# Editing an antibody against an Eimeriorina UBA domain protein

The target was a Uba ts-n domain-containing protein from Eimeriorina, possibly just one domain of it.

Target sequence: MPEEEETTEEGLAARLKKMSGKEKVAYWCNQLLKKYKREQKDSLRVCFTTIRTYCLNAKEHPLEEKYLKIRKENNAFKTRVLPFEGALSLLEVCGFKDNGGEFLIIEGQPDGFVLGQALKFIDVILQQL

Starting antibody Fv, numbered sequentially along VH and along VL: VH: QVQLVQSGAEVKKPGASVKVSCKASGYTFTSYRIHWVRQAPGQGLEWMGWINTNIGNTNYAQKFQGRVTMTRDTSISTAYMELSRLRSDDTAVYYCARATFILGKLTTIYFEYWGQGTLVTVSS VL: DIQMTQSPSSLSASVGDRVTITCRASQSIENDLNWYQQKPGKAPKLLIYAASKLQSGVPSRFSGSGSGTDFTLTISSLQPEDFATYYCQQDGTPEFTFGQGTKVEIK

In silico complex, binder last:
């Protein structure tokens, strides 16, 4: 990886645009760890576990619409995932995009490789949380 | 220094179970997954699964789902792999291995440290 | 799920030869490919991780290259202690898989 990027928003956006899906997954997983591991370890574990479930379901059931969307008003999503800055970005990299409606939705074919990378990195993280 | 020491060789009859131990030292046991890999005589390496040594959850290769159980005892830094309903083609050397990754640089997962292997022979 | 195919299955070479072993993944794994050396009666030993990164303590005559589906392990000048079987292993999916191995014999 290149040296650590400075905190400018312009520099971050440019760097993210150049990253592969795998690199974006690693980046957002690392950001969540850096910000929340020390003071919210148990809640962060629940967040990653919840994201893991979304990614696993989408990867294993790519033709079943119910597994390709997340209801934004779902209580578990709102309480486990939304409080963590970067969690939505991780889901977006995994394909769950906000289309302005009720759901974060993977449109079209899920990216099995990116979903697999998310599962790989989250399982490593859950070993350490 | 990191070390994984496995239990001794076993001879089993078809239909029995075997439980292999892997004692870890030289690192924080609960910080790294333990993987199990086997190798039949004259054959290649076959991944069997891993255990999260902190909370105990597992992920098994589909081939072994329903026959393999991986556990650990954190008080003695030891992982276990149990294979049930043994068949002659389960004869193999069984290895434990510690997976390594670099915190903050999530890249590849690789097996940096291995136990010495445990020969399990299944014969009548 | 992801199949790893090594070539050749075995080879014989002389001390000093350049040896090349290839590994092909059935689908892209980017650079999630590791190489191991195994001598008879011993556990495997990590040589290369992330396709091209040399593990600490491994002689510089070993190198790895490739990405996507095609990967290569090269021994630039074969030594007598390099008699062994070599395995590739992918970590690009949740179920890890190994290649079937390449046995290197020294003439």
């Amino acid at each position: 990886m290149p040296e650590e990027e400075e905190t400018t928003e312009e520099g971050l956006a440019a760097r993210l645009k150049k990253m592969s899906g795998k690199e974006k997954v690693a980046y957002w997983c690392n950001q969540l760890l850096k910000k929340y591991k020390r003071e919210q370890k148990d809640s962060l574990r629940v967040c990653f576990t919840t994201i893991r479930t979304y990614c696993l379901n989408a990867k294993e059931h790519p033709l079943e619409e119910k597994y390709l969307k997340i209801r934004k008003e779902n209580n578990a999503f709102k309480t486990r995932v939304l409080p963590f800055e970067g969690a939505l970005s991780l889901l977006e990299v995994c394909g769950f995009k906000d289309n302005g409606g009720e759901f974060l939705i993977i449109e079209g074919q899920p990216d099995g490789f990116v979903l697999g990378q998310a599962l790989k990195f989250i399982d490593v993280i859950l070993q350490q949380l | 220094q990191v070390q994984l020491v496995q239990s001794g060789a076993e001879v089993k009859k078809p239909g029995a179970s075997v439980k292999v131990s892997c004692k870890a030292s030289g690192y924080t046991f609960t910080s790294y997954r333990i993987h199990w890999v086997r190798q039949a005589p004259g054959q290649g390496l076959e991944w069997m699964g891993w255990i999260n040594t902190n909370i105990g959850n597992t992920n098994y290769a589909q081939k072994f789902q329903g026959r393999v159980t991986m556990t650990r005892d954190t008080s003695i830094s030891t992982a276990y792999m149990e294979l049930s309903r043994l068949r002659s083609d389960d004869t193999a050397v069984y290895y434990c291995a510690r997976a390594t990754f670099i915190l903050g640089k999530l890249t590849t997962i690789y097996f940096e440290y291995w136990g010495q292997g445990t020969l399990v022979t299944v014969s009548s | 799920d992801i199949q790893m195919t090594q070539s050749p299955s075995s080879l014989s070479a002389s001390v000093g030869d350049r040896v090349t072993i290839t590994c092909r993944a059935s689908q892209s794994i980017e650079n999630d490919l590791n190489w191991y050396q195994q001598k008879p009666g011993k556990a495997p030993k990590l040589l290369i991780y992330a396709a091209s990164k040399l593990q600490s303590g491994v002689p510089s005559r070993f190198s790895g290259s490739g990405s996507g589906t095609d990967f290569t392990l090269t021994i630039s000048s074969l030594q007598p202690e390099d008699f062994a079987t070599y395995y590739c292993q992918q970590d690009g999916t949740p179920e890890f898989t190994f290649g079937q191995g390449t046995k290197v014999e020294i003439k």

Every structure and outcome here reflects a computer model's view of the interface, and none was measured in a lab.

## Round 1: VH T53H + VL D32A

In simulations of the complex, the VH T53H + VL D32A variant bound far less favorably than the starting antibody, which remained the working design. VH Thr53 had hydrogen-bonded to target Gln127. VL Asp32 had formed salt bridges with target Lys22 and Lys120 and a hydrogen bond to Gln117, none of which an alanine side chain can supply. The variant could not be placed reliably, and either edit may have been responsible.

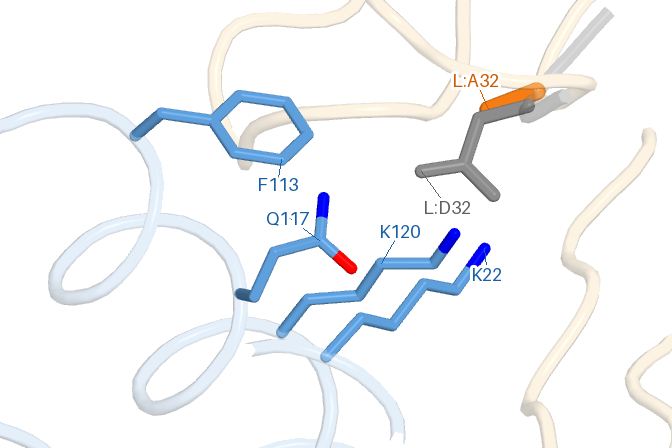
VL D32A near target Lys22, Phe113, Gln117 and Lys120, with the old side chain gray, the new one orange and target residues blue. Each close-up shows one of several predicted models, with close polar atoms joined by dashes; the discussion ignores those that don't recur across predictions.

## Round 2: VL D32E + D91W

Following VL D32E + D91W, predicted binding was greatly reduced, and the pair was dropped. Both aspartates had paired with target Lys120. Glutamate kept the charge on a longer arm, while tryptophan replaced it with a bulky neutral ring. No dependable pose emerged, perhaps because the acidic site around that lysine had been disrupted.

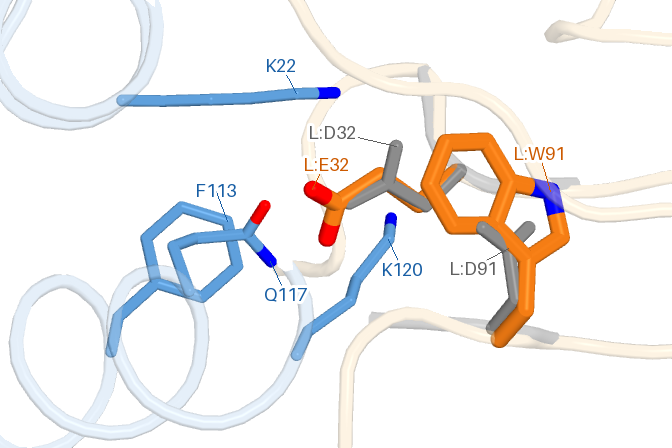
VL D32E + D91W, overlaid on the earlier pose, with target Lys22, Phe113, Gln117 and Lys120.

## Round 3: VH R33K + L103F

With VH R33K + L103F in place, the binder was predicted to underperform the working design. Like the arginine before it, VH Lys33 held target Gln127, and it also reached Asp123. VH Leu103 had only grazed target Leu33 and Gln128, whereas phenylalanine nestled against Asn30, Leu33, Phe121 and Val124. These fuller contacts did not explain the decline, and neither edit was kept.

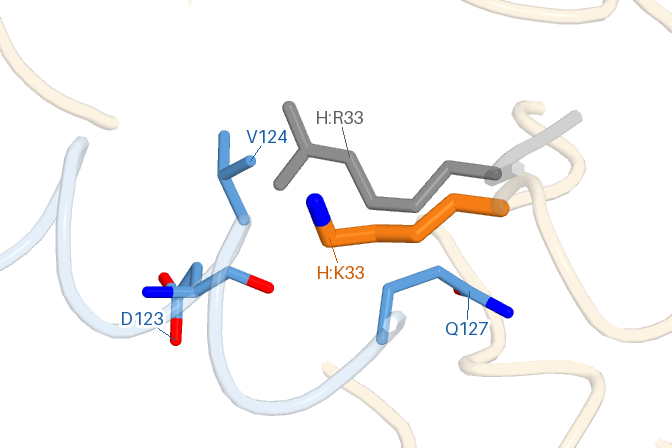
VH R33K beside target Asp123, Val124 and Gln127.

## Round 4: VH G104Q + VL N31Q + G92N

The VH G104Q + VL N31Q + G92N variant bound much less favorably in simulations and was discarded. VH Gly104 had brushed target Asn30, VL Asn31 had hydrogen-bonded to Lys22, and the VL Gly92 backbone had bonded to Gln117. All the replacements were larger, so crowding or loop strain was plausible, but the pose was too uncertain to tell.

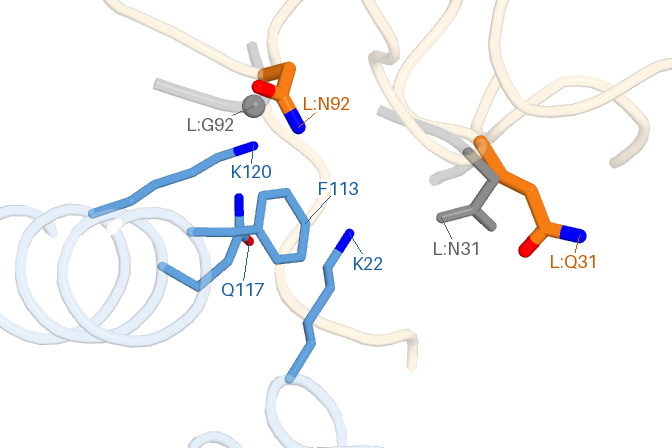
VL G92N + N31Q near target Lys22, Phe113, Gln117 and Lys120.

## Round 5: VH N54I + VL D32G + P94W

After VH N54I + VL D32G + P94W, modelled binding fell sharply, so the working design stood. VH Ile54 leaned on target Gln127 but lost the asparagine's hydrogen bond to the Leu129 backbone. VL Gly32 gave up the aspartate's salt bridges. VL Trp94 kept the proline's contact with target Leu119 and added Leu56. The whole pose shifted, and the new packing apparently could not replace the lost polar anchors.

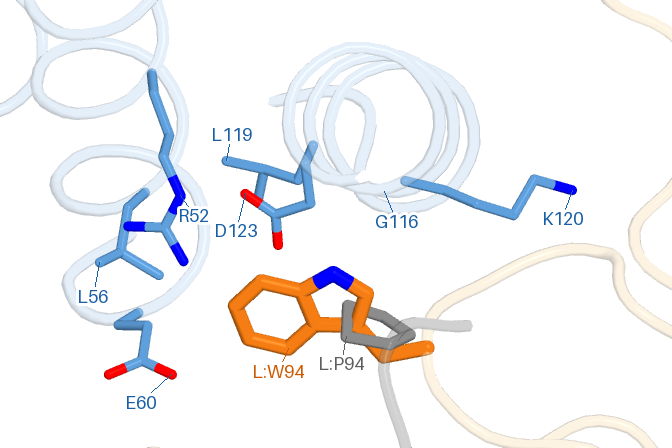
VL P94W with nearby target residues, including Leu56, Leu119 and Asp123.

## Round 6: VH N54K + F101Y

Carrying VH N54K + F101Y, the binder was predicted to outbind the working design, and it took over that role. VH Asn54 had bonded only to the backbone of target Leu129. The longer lysine reached the backbones of Gln127, Gln128 and Leu129 and lay against that last residue. VH Tyr101 preserved the ring contact with target Val124, while VL Thr93 gained contact with Phe113 and Gly116. Lysine suits a chain end with exposed carbonyls, though its contribution was not isolated.

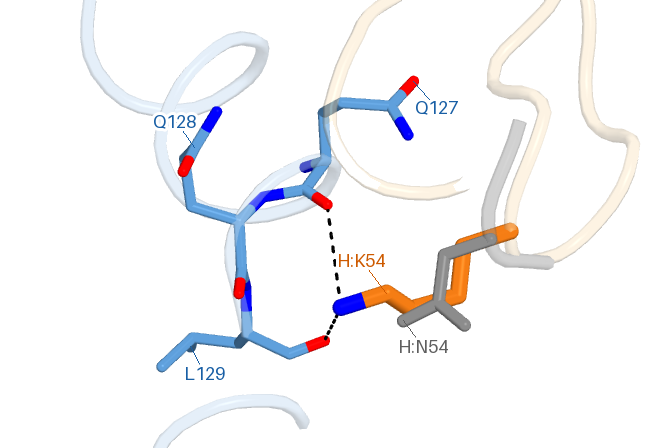
VH N54K beside target Gln127, Gln128 and Leu129.

## Round 7: VH T107L + VL N31D

Simulations had the VH T107L + VL N31D variant binding less favorably than the working design, and it was set aside. VH Leu107 kept the threonine's contacts with target Lys120 and Phe121 and added Val124. VL Asp31 turned a hydrogen bond with target Lys22 into a salt bridge. Losses elsewhere may have outweighed these gains: VH Leu103 left target Val124, VH Gly104 left Asn30, and VL Thr93 left Phe113.

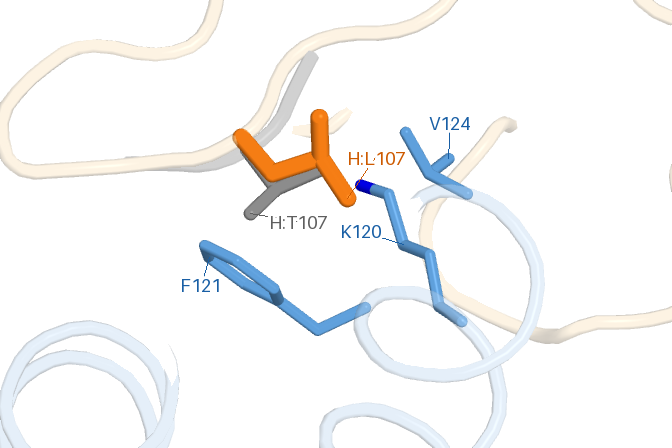
VH T107L beside target Lys120, Phe121 and Val124.

## Round 8: VH L103K + T107L + VL D91E

Following VH L103K + T107L + VL D91E, predicted binding was enhanced, and all three edits entered the working design. VH Lys103 traded the leucine's packing against target Phe121 and Val124 for a hydrogen bond to Gln128. VH Leu107 covered that greasy patch, although its backbone bond to Lys120 disappeared. VL Glu91 preserved the salt bridge to target Lys120. The two VH edits may have complemented each other, which would fit T107L faring differently in round 7.

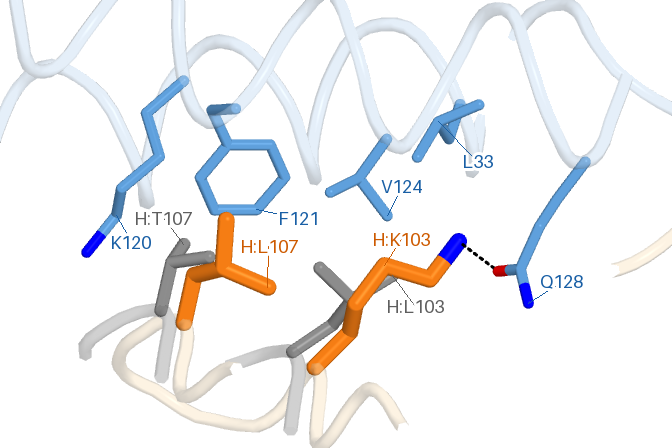
VH T107L + L103K with target Leu33, Lys120, Phe121, Val124 and Gln128.

## Round 9: VH Y101F + L107R

With VH Y101F + L107R, the modelled binder fell far short of the working design, and both edits were dropped. VH Tyr101 had rested against target Val124, Gln127 and Gln128, and VH Leu107 against Lys120, Phe121 and Val124. No trustworthy pose was found. Phenylalanine had been tolerated in the starting antibody, so the likelier problem was arginine's positive charge beside a lysine and a hydrophobic patch.

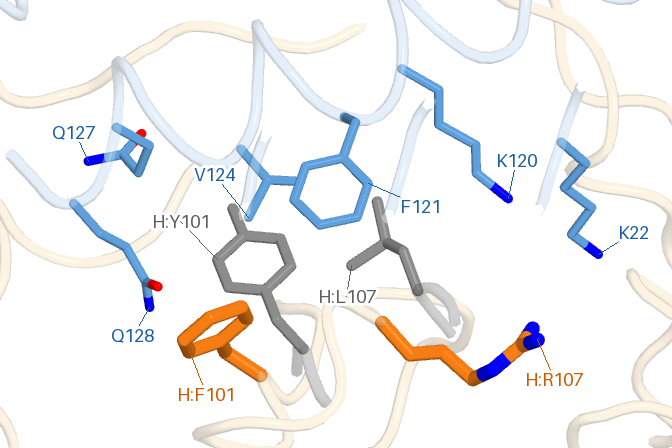
VH Y101F + L107R, overlaid on the earlier pose, with target residues including Lys120, Phe121, Val124 and Gln128.

## Round 10: VH W50K + Y101F

In simulations, the VH W50K + Y101F variant bound far less favorably and was not kept. VH Lys50 replaced the tryptophan's packing against target Asp123 with a salt bridge, and VH Arg33 also paired with that acid. Meanwhile, VH Phe101 and Asn52 lost contact with target Gln127, the VH Thr53 backbone bond to it broke, and VH Lys103 lost its bond to Gln128. Charge pairing seemed a poor exchange for this network.

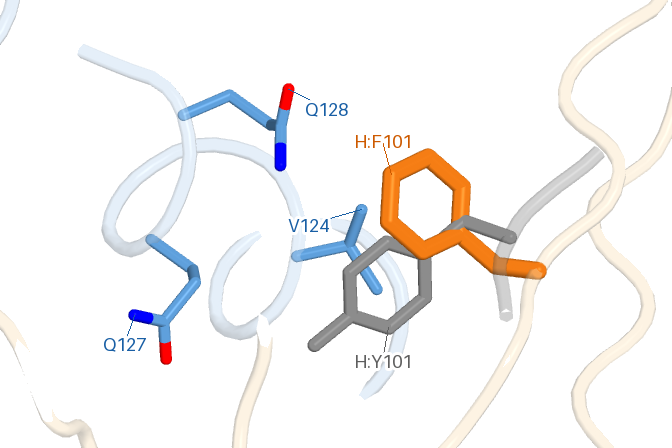
VH Y101F beside target Val124, Gln127 and Gln128.

## Round 11: VH N57Q + VL P94R

After VH N57Q + VL P94R, computed binding was reduced, leaving the working design unchanged. VH Asn57 had made no lasting contact, and glutamine only skimmed target Arg52 and Asp123. VL Pro94 had sat against target Gly116 and Leu119. Arginine retained Leu119 and paired with Asp123, but it also approached target Arg52, where repulsion may have outweighed the new salt bridge.

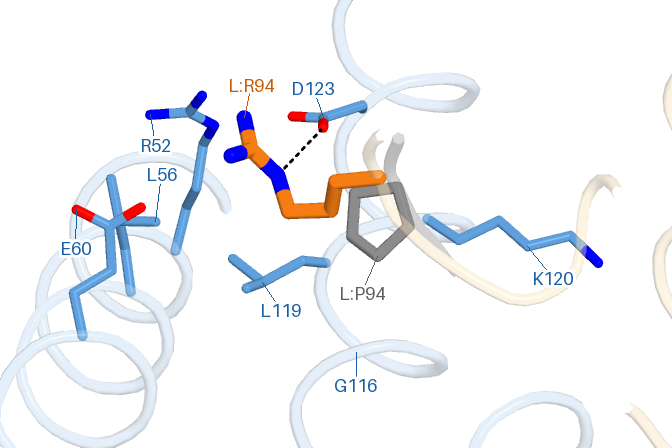
VL P94R with nearby target residues, including Arg52, Gly116, Leu119 and Asp123.

## Round 12: VH N52L + L107V

With VH N52L + L107V in place, the binder was expected to underperform the working design, and the edits were discarded. VH Val107 kept the leucine's packing partners and regained the backbone bond to target Lys120. VH Leu52, however, only grazed target Gln127, where asparagine had fitted closely. VH Lys54 also lost its bond to the Gln127 backbone and lay near the like-charged target Lys41. The cost probably arose around these CDR-H2 residues.

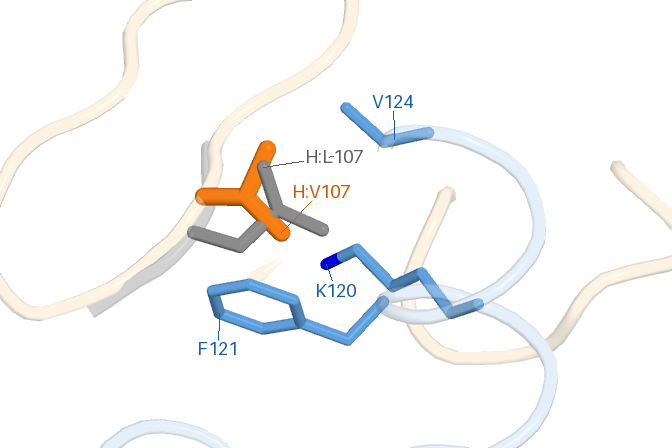
VH L107V beside target Lys120, Phe121 and Val124.

## Round 13: VH R33Y + Y101R

The VH R33Y + Y101R variant bound much less favorably in simulations and went no further. Both original residues had lain against target Gln127, with VH Tyr101 also covering Val124 and Gln128. The swap put a stiff ring in place of a flexible chain and a charge beside a hydrophobic valine. Either could have hurt, but there was no reliable pose to show which.

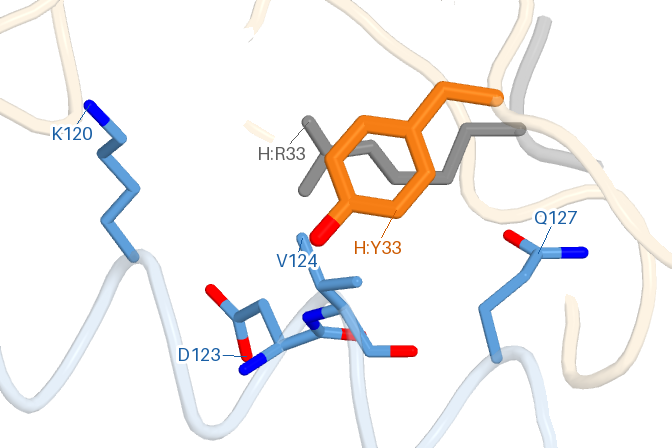
VH R33Y near target Lys120, Asp123, Val124 and Gln127.

## Round 14: VH Y101G + I109V

Following VH Y101G + I109V, predicted binding dropped steeply, and the working design stayed. Both edits trimmed side chains that had enclosed target Val124, and the replacements scarcely reached it. VH Val109 also lost the isoleucine's contact with target Lys120, and VH Lys103 let go of Gln128. Removing so much bulk probably left this face of the helix poorly covered.

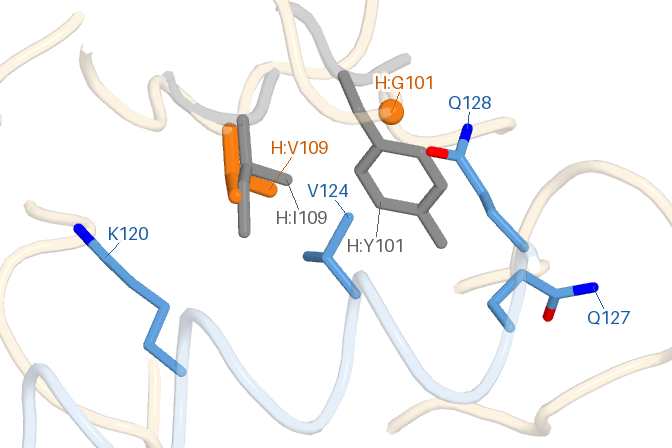
VH Y101G + I109V with target Lys120, Val124, Gln127 and Gln128.

## Round 15: VH R33M + L106V

With VH R33M + L106V, the binder was predicted to outbind the working design and replaced it. VH Met33 kept the arginine's hold on target Gln127 and added packing against Asp123. VH Val106 touched target Lys22 and Glu23, as leucine had. Elsewhere, VH Ser31 gained a backbone bond to target Gln128 and VH Lys103 met Phe121, while VH Tyr101 left Gln127 and VH Ile109 left Val124. A flexible, uncharged chain may suit VH position 33, though the edits were never separated.

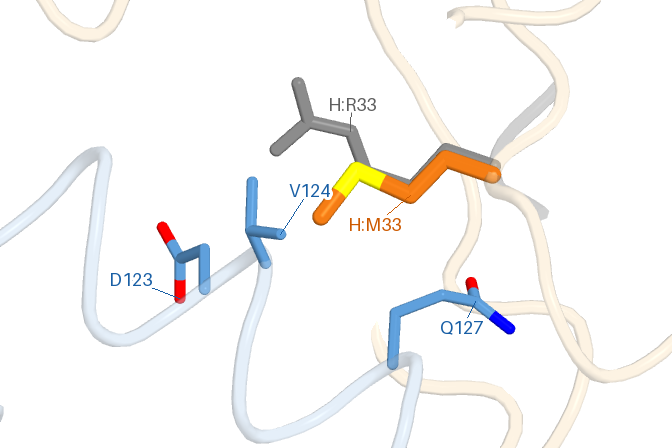
VH R33M beside target Asp123, Val124 and Gln127.

## Round 16: VL N31D + G92A

In simulations, the VL N31D + G92A variant bound about as favorably as the working design, which was retained. VL Asp31 again formed a salt bridge with target Lys22. VL Ala92 kept the glycine's backbone bond to target Gln117 and added a methyl against Phe113. These gains may have been offset as VH Lys54 lost its bond to target Gln127, VH Lys103 left Phe121, and VH Gly104 left Asn30.

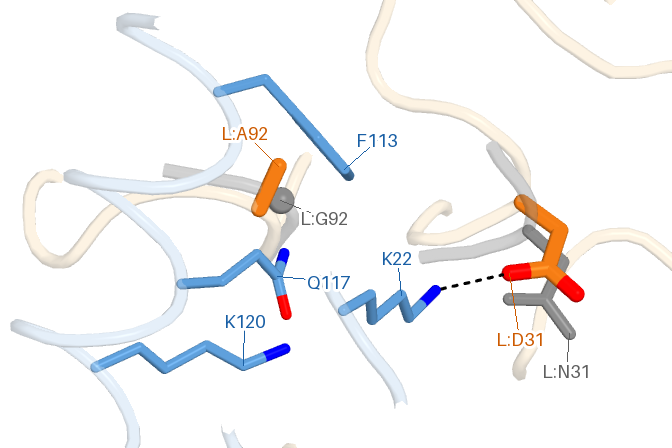
VL G92A + N31D near target Lys22, Phe113, Gln117 and Lys120.

## The final design

The best design came from round 15 and carried VH R33M + N54K + F101Y + L103K + L106V + T107L and VL D91E. It was predicted to bind far better than the starting antibody, with a confidently modelled interface.

Final sequence: VH: QVQLVQSGAEVKKPGASVKVSCKASGYTFTSYMIHWVRQAPGQGLEWMGWINTKIGNTNYAQKFQGRVTMTRDTSISTAYMELSRLRSDDTAVYYCARATYIKGKVLTIYFEYWGQGTLVTVSS VL: DIQMTQSPSSLSASVGDRVTITCRASQSIENDLNWYQQKPGKAPKLLIYAASKLQSGVPSRFSGSGSGTDFTLTISSLQPEDFATYYCQQEGTPEFTFGQGTKVEIK

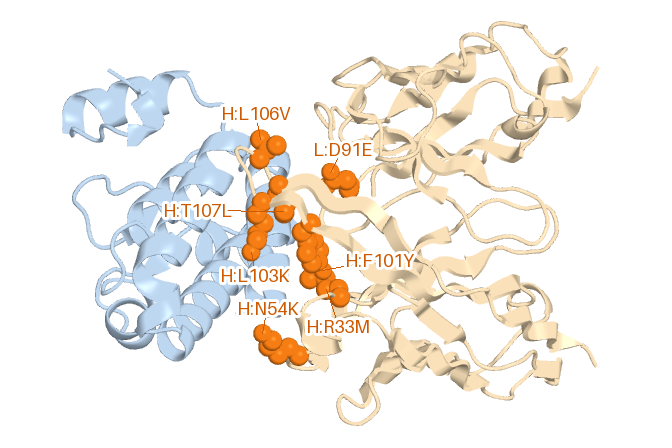
The whole final complex, with the target pale blue, the binder pale orange and side chains that differ from the start as orange spheres.

## What this target wants

The predictions favored a binder that followed the target's last helix with three kinds of chemistry. Since edits always came in groups, each single-position preference is an inference.

Target Lys22 and Lys120 called for acids: aspartate at VL 32, and aspartate or glutamate at VL 91. Every variant that changed VL Asp32 fared far worse. Nearby, glycine or alanine at VL 92 kept a backbone bond to target Gln117, and VL Pro94 covered Gly116 and Leu119.

Target Phe121 and Val124 suited hydrophobic cover, with an aromatic ring at VH 101 and leucine at VH 107, flanked by VH Ile109 against Lys120. At target Asp123, the predictions favored packing from VH Met33 and Trp50.

The target's tail, Leu126 to Leu129, suited hydrogen-bonding partners: VH Asn52, Thr53, Lys54 and Lys103, helped by backbone bonds from VH Thr30, Ser31 and Met33.

The predictions argued against arginine at VH 101, VH 107 or VL 94, against trimming the side chains around target Val124, and against replacing polar anchors with greasy residues. New salt bridges often appeared in variants that fared no better, so an added contact was worth judging alongside whatever it displaced.